Engineer: The target is a thioredoxin domain-containing protein from Hypocreales.

Target sequence: MSVVDITSKAQFDKLVEDNPYVALQAHASWCGPCKAISPFFVKHADALTKPNAVAFARFDTDDVPDLAFELGVRSIPAFYFFEKGDKSGSLQGANPPALKKSVEELAAKATDAPAAGADAPADKAEDAPLKTDENF

Starting minibinder sequence: GYMAKVVPSEYKGLPLYVFFAFKSEEKAEKFIKKLYKKYPKVKKAYLLTKEELEKYGFDENSEIDEDSAEEAIEFFEEWLEEMKEYYKDFEFEN

Modelled complex:
Amino acid sequence: MSVVDITSKAQFDKLVEDNPYVALQAHASWCGPCKAISPFFVKHADALTKPNAVAFARFDTDDVPDLAFELGVRSIPAFYFFEKGDKSGSLQGANPPALKKSVEELAAKATDAPAAGADAPADKAEDAPLKTDENF
Amino acid sequence: GYMAKVVPSEYKGLPLYVFFAFKSEEKAEKFIKKLYKKYPKVKKAYLLTKEELEKYGFDENSEIDEDSAEEAIEFFEEWLEEMKEYYKDFEFEN
């Protein structure tokens, strides 16, 4: 499976350092709509992952709360997109068409630019507080 | 935008649902009607209220290219196939 399971913020920071384009899913094991969208996320990861260029990852907000806090995760599933180390966008909710469009646009940028070889983005984050409400 | 919540069935007791977005209420309602006609066993499909949009964290700037009810049905069908392939014990009658 091409999706990287993130278990620490340091692991995620390394992934972003190594891949100019990253799609990240925030989820939890008790989250039904997360299960509804995960097959699509995995399918896109299998089709679009490019070593050292485009990476797909997910993390459990209960297991990595410092990352969730830094990203400002308010509800799940949520998706965060990174370009050259900076968060470039996000998606909220289990919305298959929106997810497809977002990851295809992200990956398309990798074919228009050199693969990993640009200066690594700085370690950073200025994000809103975490709030989750997965018992909709 | 206008969001339709679709719950085709339960999966192991979890609330399993996805959203489809439309630029108009008319398109969303047409999608829901077509969905029930083609898949009468769908457990629930309905248009979110403004309160529900806020609850799920959707904002008014979410742009989705769901131009027609017919295209949304095709994407629902693609999604069902991925669910069946990914979760071997997931069942939904066509």
């Amino acid at each position: 499976m091409s999706v990287v399971d993130i278990t620490s913020k340091a692991q995620f920071d390394k992934l972003v350092e190594d891949n100019p384009y990253v799609a990240l899913q925030a989820h939890a094991s008790w989250c039904g709509p997360c299960k509804a969208i995960s097959p699509f996320f995995v399918k896109h990861a299998d089709a679009l992952t490019k070593p050292n260029a485009v990476a797909f990852a997910r993390f459990d907000t209960d297991d990595v709360p410092d990352l969730a806090f830094e990203l400002g995760v308010r509800s799940i599933p949520a998706f965060y997109f990174f370009e050259k180390g900076d968060k470039s966008g996000s998606l909220q909710g289990a919305n298959p068409p929106a997810l497809k469009k977002s990851v295809e646009e992200l990956a398309a940028k990798a074919t228009d630019a050199p693969a990993a070889g640009a200066d690594a983005p700085a370690d950073k984050a200025e994000d809103a507080p975490l709030k989750t409400d997965e018992n909709f | 935008g206008y969001m339709a919540k679709v719950v085709p069935s339960e999966y192991k007791g979890l609330p399993l649902y996805v959203f489809f977005a439309f630029k108009s209420e008319e398109k969303a309602e047409k999608f829901i009607k077509k969905l029930y006609k083609k898949y009468p066993k769908v457990k629930k499909a309905y248009l979110l209220t403004k309160e529900e949009l806020e609850k799920y964290g959707f904002d008014e700037n979410s742009e989705i290219d769901e131009d027609s009810a017919e295209e949304a049905i095709e994407f629902f069908e693609e999604w069902l196939e991925e669910m069946k392939e990914y979760y071997k014990d997931f069942e939904f009658e066509n």

Analyst: All structures and binding outcomes here are computed, and only experiments could confirm them.

Engineer: What does E to R at position 82, in the binder's third helix, do?

Analyst: The variant is predicted to bind worse. Glutamate lies against target F40 and forms a salt bridge with target K43. Arginine gives no reliable binding arrangement, plausibly because its positive charge repels that lysine.

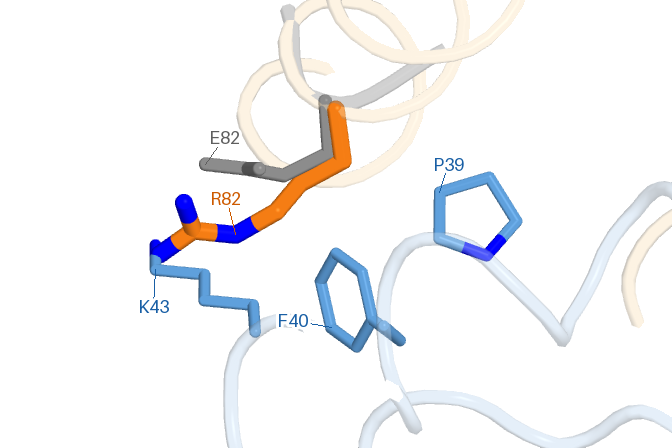
E to R at position 82, overlaid on the earlier pose near target P39, F40 and K43, with the old side chain gray, the new orange and target residues blue. Throughout, dashed lines are the polar contacts of just the one model drawn; only those that persist from model to model count as bonds in the text.

Engineer: And Y to I at position 87, in a binder loop?

Analyst: It ranks lower. Tyrosine hydrogen-bonds to the backbone of target K35 and touches K35 and P39. Isoleucine's side chain cannot hydrogen-bond and has less reach, which may matter, though the variant's placement is uncertain.

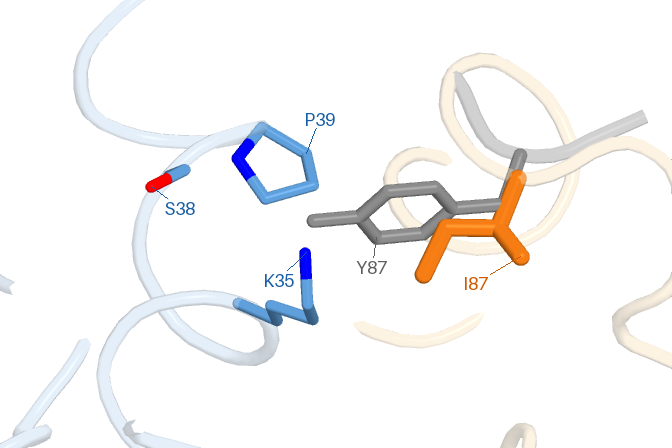
Y to I at position 87, overlaid on the earlier pose near target K35, S38 and P39.

Engineer: Next door, what about Y to K at position 86?

Analyst: That underperforms in silico. This third-helix ring covers target P39 and V42, a nonpolar patch that probably suits a charged lysine poorly. No dependable complex emerges.

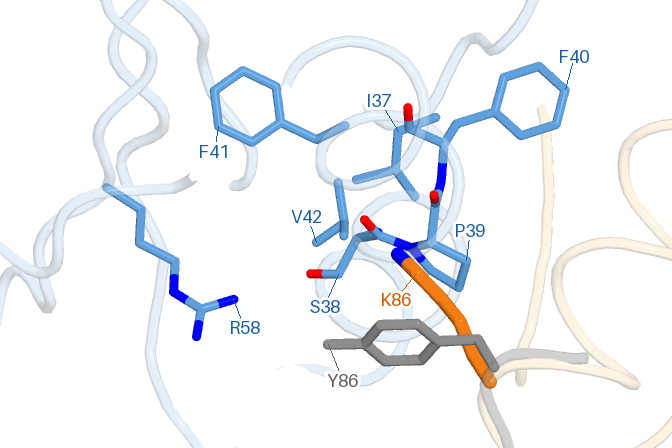
Y to K at position 86, overlaid on the earlier pose near target P39, F40 and V42.

Engineer: How does V to L at position 18 fare?

Analyst: The modelled interaction gets much stronger, so this becomes the template, the design later mutations build on. Both side chains meet target P96 from the binder's second strand. The longer leucine may fill the nonpolar space there more snugly.

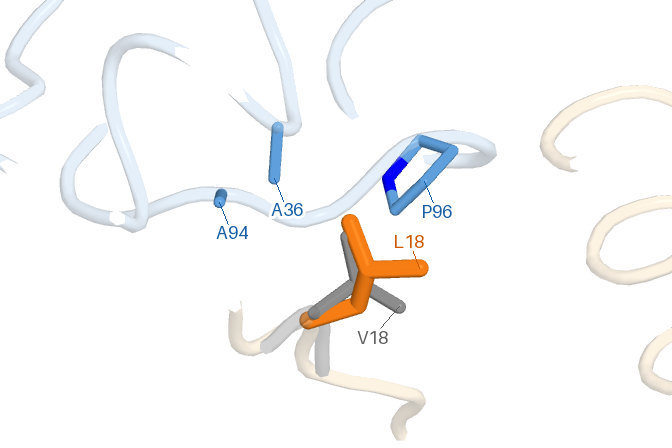
V to L at position 18, with target A36, A94 and P96.

Engineer: Along that strand, what about A to P at position 21?

Analyst: It outperforms the template in silico and is kept. Alanine only grazes target N95, whereas proline rests against N95 and P97, and binder F19 also gains contact with target N95. The ring seems to extend the fitted surface.

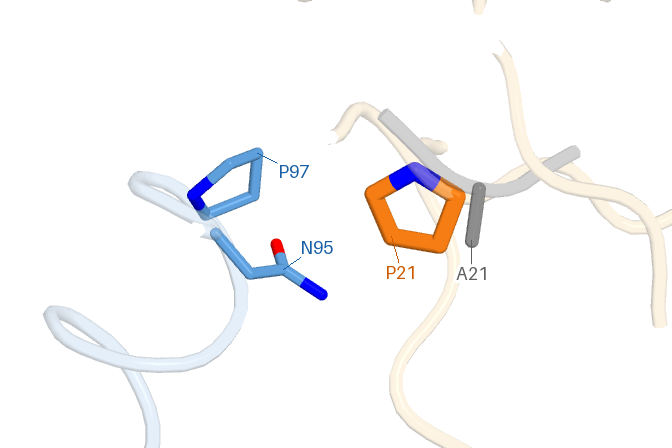
A to P at position 21, with target N95 and P97.

Engineer: What happens with L to N at position 18?

Analyst: Predicted binding is far worse. In the template, leucine sits against target A36 and P96. Asparagine is similar in size but polar, and burying its amide there is probably costly. The variant has no trustworthy placement.

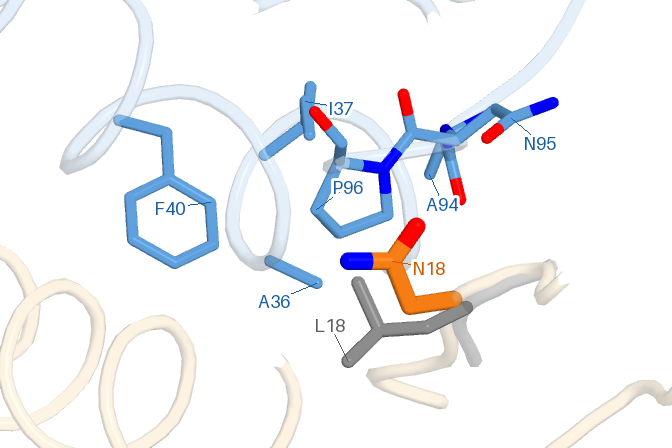
L to N at position 18, overlaid on the earlier pose near target A36, A94 and P96.

Engineer: And F to M at position 19?

Analyst: It ranks far lower. This strand phenylalanine lies along target G93, A94 and N95, with a backbone-to-backbone hydrogen bond to A94. Methionine keeps the same backbone yet yields no convincing complex, suggesting that the flat ring helps seat the strand.

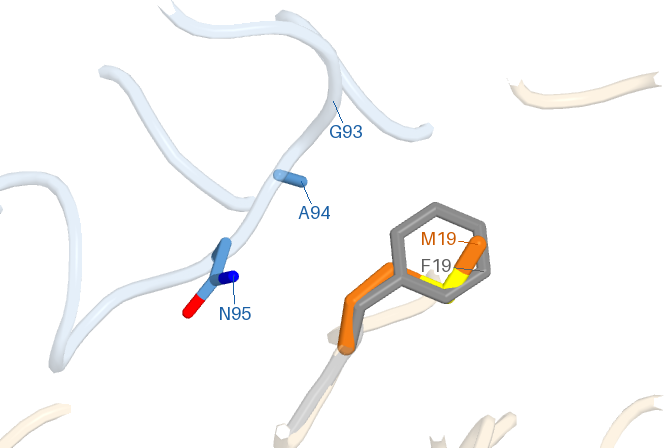
F to M at position 19, overlaid on the earlier pose near target G93, A94 and N95.

Engineer: In the third helix, what does F to Y at position 75 do?

Analyst: The modelled interaction gets much weaker. Phenylalanine contacts target P96, P97 and K100, while tyrosine loses P96. The added hydroxyl may be hard to accommodate, displacing the ring.

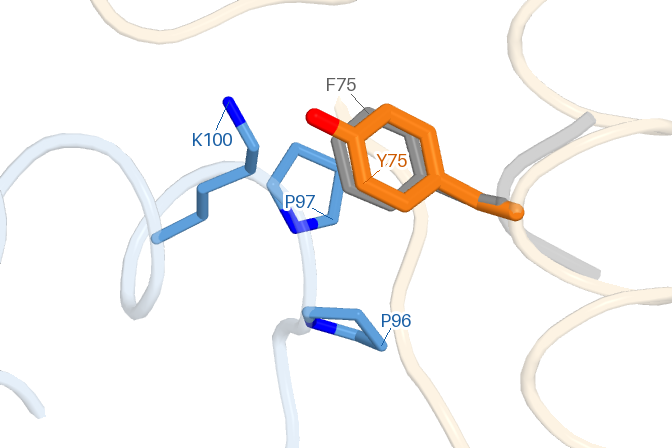
F to Y at position 75, with target P96, P97 and K100.

Engineer: How about S to V at position 62?

Analyst: It underperforms badly in silico, with no reliable docked arrangement. This loop serine has no consistent target contact, so contacts don't explain the result. Branched valine might distort the loop.

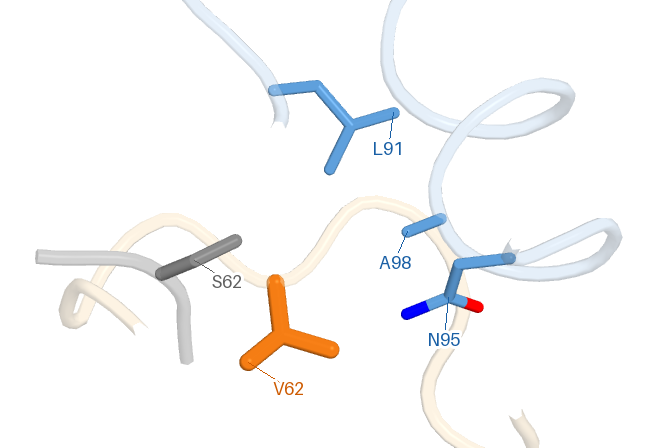
S to V at position 62, overlaid on the earlier pose near target L91, N95 and A98.

Engineer: What comes of E to R at position 78?

Analyst: It is predicted to bind far worse. Like binder E82, this third-helix glutamate touches target F40 and pairs with target K43. The new complex is uncertain, but reversing the charge probably turns attraction into repulsion.

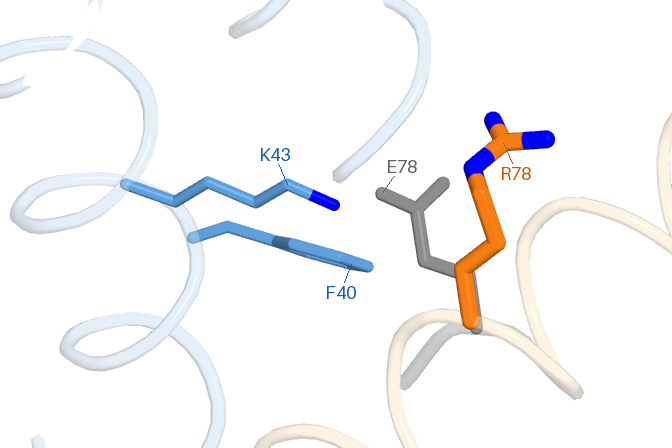
E to R at position 78, overlaid on the earlier pose near target F40 and K43.

Engineer: And D to V at position 67?

Analyst: This ranks higher and joins L18 and P21 in the template. The loop aspartate has no lasting target contact, while valine reaches target P97. That nonpolar contact appears to outweigh the loss of one between binder I64 and target K101.

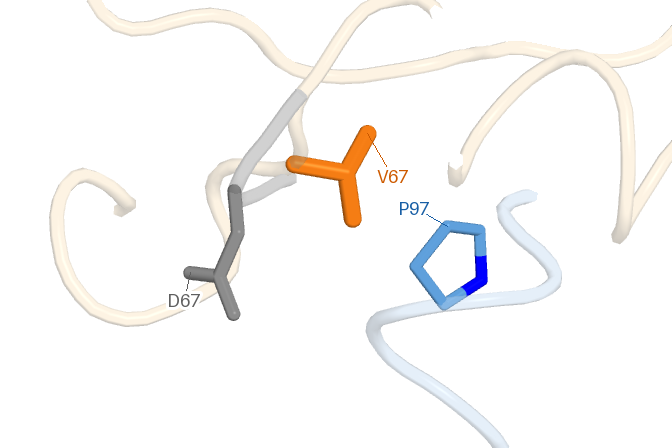
D to V at position 67, with target P97.

Engineer: What does P to S at position 21 change?

Analyst: The ranking is about level, and proline stays. Serine trades packing against target N95 and P97 for a hydrogen bond to N95, apparently an even exchange.

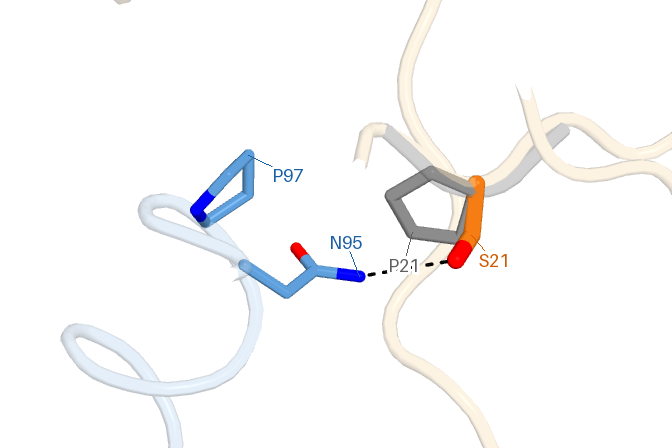
P to S at position 21, with target N95 and P97.

Engineer: How does the round with E to Y at position 78 go?

Analyst: The modelled interaction weakens sharply. Tyrosine still touches target F40 but loses the salt bridge to K43. Together with the arginine result, this suggests that the negative charge is what counts here.

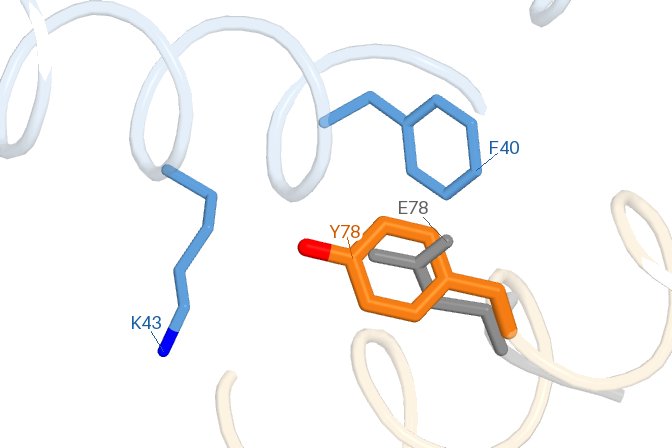
E to Y at position 78, with target F40 and K43.

Engineer: In the second strand, what about F to Y at position 20?

Analyst: Predicted binding is essentially unchanged, so the template keeps phenylalanine. Either ring rests on target P96 and P97. There seems to be room for a hydroxyl here, unlike at binder position 75.

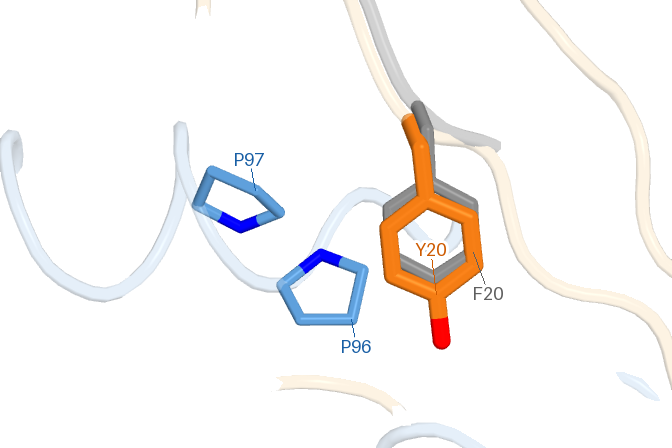
F to Y at position 20, with target P96 and P97.

Engineer: And L to Y at position 18?

Analyst: That underperforms the template in silico. Tyrosine keeps target P96 but swaps A36 for A94. Binder F75 gains target F40, while binder L14 loses target G32, and binder F19 stops packing against target G93 and A94. The bulky ring probably shifts its neighbors, so a medium-sized nonpolar residue appears to fit best.

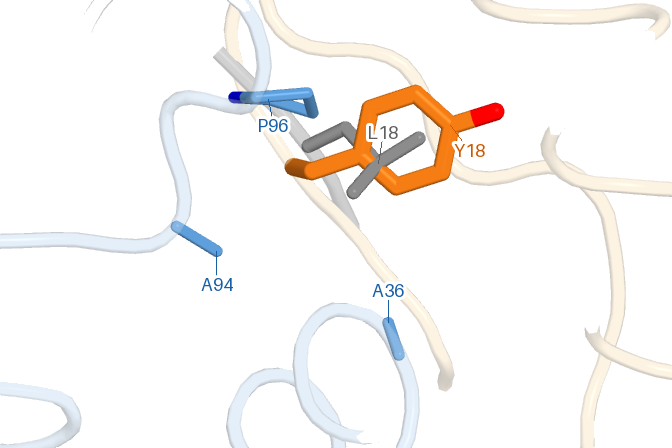
L to Y at position 18, with target A36, A94 and P96.

Engineer: In the second helix, what does Y to H at position 56 do?

Analyst: It ranks about the same and isn't carried forward. Both residues merely brush target S75 and Q92, which fits a peripheral position that contributes little.

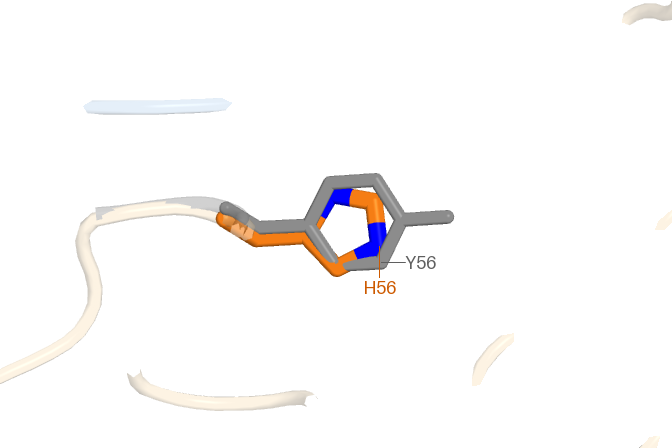
Y to H at position 56, with no target residue close enough to draw.

Engineer: What about Y to D at position 87?

Analyst: The variant is predicted to bind worse. Aspartate gives up the hydrogen bond to target K35 and the packing against K35 and P39, while binder Y86 exchanges target V42 for S38. Like isoleucine, it is probably too short to replace tyrosine.

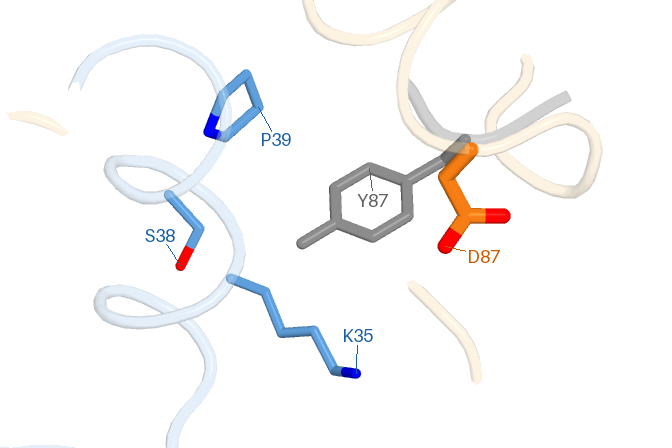
Y to D at position 87, with target K35, S38 and P39.

Engineer: How does L to T at position 16 fare?

Analyst: It ranks much lower. Both loop residues touch target G32 and A36, so the contacts leave this unexplained. The smaller, more polar threonine may cover that surface less well.

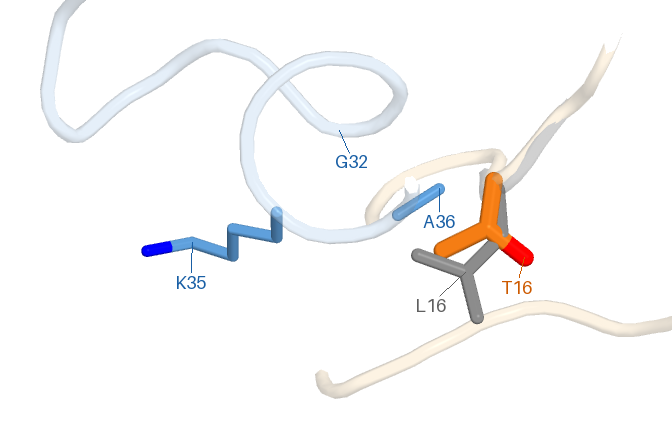
L to T at position 16, with target G32, K35 and A36.

Engineer: And F to W at position 20?

Analyst: The modelled interaction becomes far weaker. Tryptophan still meets target P96 and P97, and binder L18 gains target I37 and A94. However, binder F19 loses target G93 and N95, and binder V67 loses target P97. Since tyrosine is tolerated, the larger double ring probably crowds its neighbors.

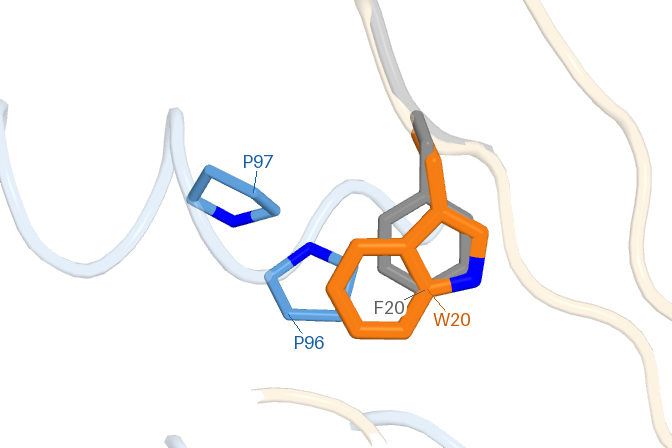
F to W at position 20, with target P96 and P97.

Engineer: Which design ranks highest overall?

Analyst: The template carrying V to L at position 18, A to P at position 21 and D to V at position 67. It is predicted to bind far better than the start, with a confidently modelled interface.

Its sequence: GYMAKVVPSEYKGLPLYLFFPFKSEEKAEKFIKKLYKKYPKVKKAYLLTKEELEKYGFDENSEIDEVSAEEAIEFFEEWLEEMKEYYKDFEFEN

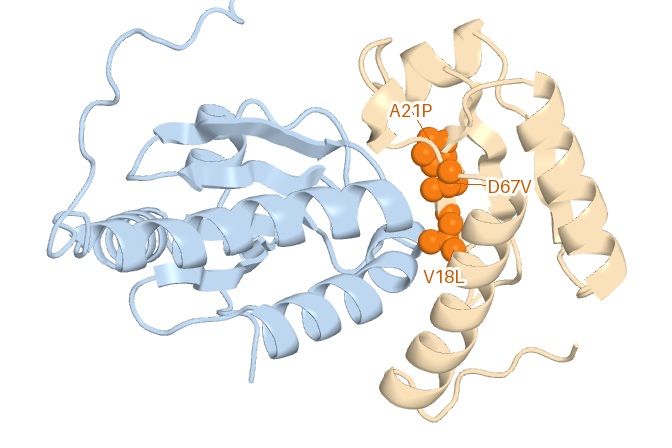
The whole final complex, with the target pale blue, the binder pale orange and side chains that differ from the start as orange spheres.

Engineer: What does this target want from a binder?

Analyst: The predictions favor closely fitted, mostly nonpolar cover over target G93 through P97. On the binder, that means leucine at 18, phenylalanine at 19 with its backbone bonded to target A94, phenylalanine or tyrosine at 20, valine at 67 and phenylalanine at 75. Position 21 accepts proline for packing or serine for hydrogen bonding.

Along the target's helical stretch from G32 to K43, they favor binder leucine at 16, tyrosines at 86 and 87, and glutamates at 78 and 82 to pair with target K43. Binder W79 and M83 also sit there, though no round varies them.

They disfavor removing or reversing those negative charges, replacing the rings at binder positions 19, 86 and 87 with non-aromatic residues, adding polarity at 16, 18 or 75, oversizing 18 or 20, and putting valine at 62.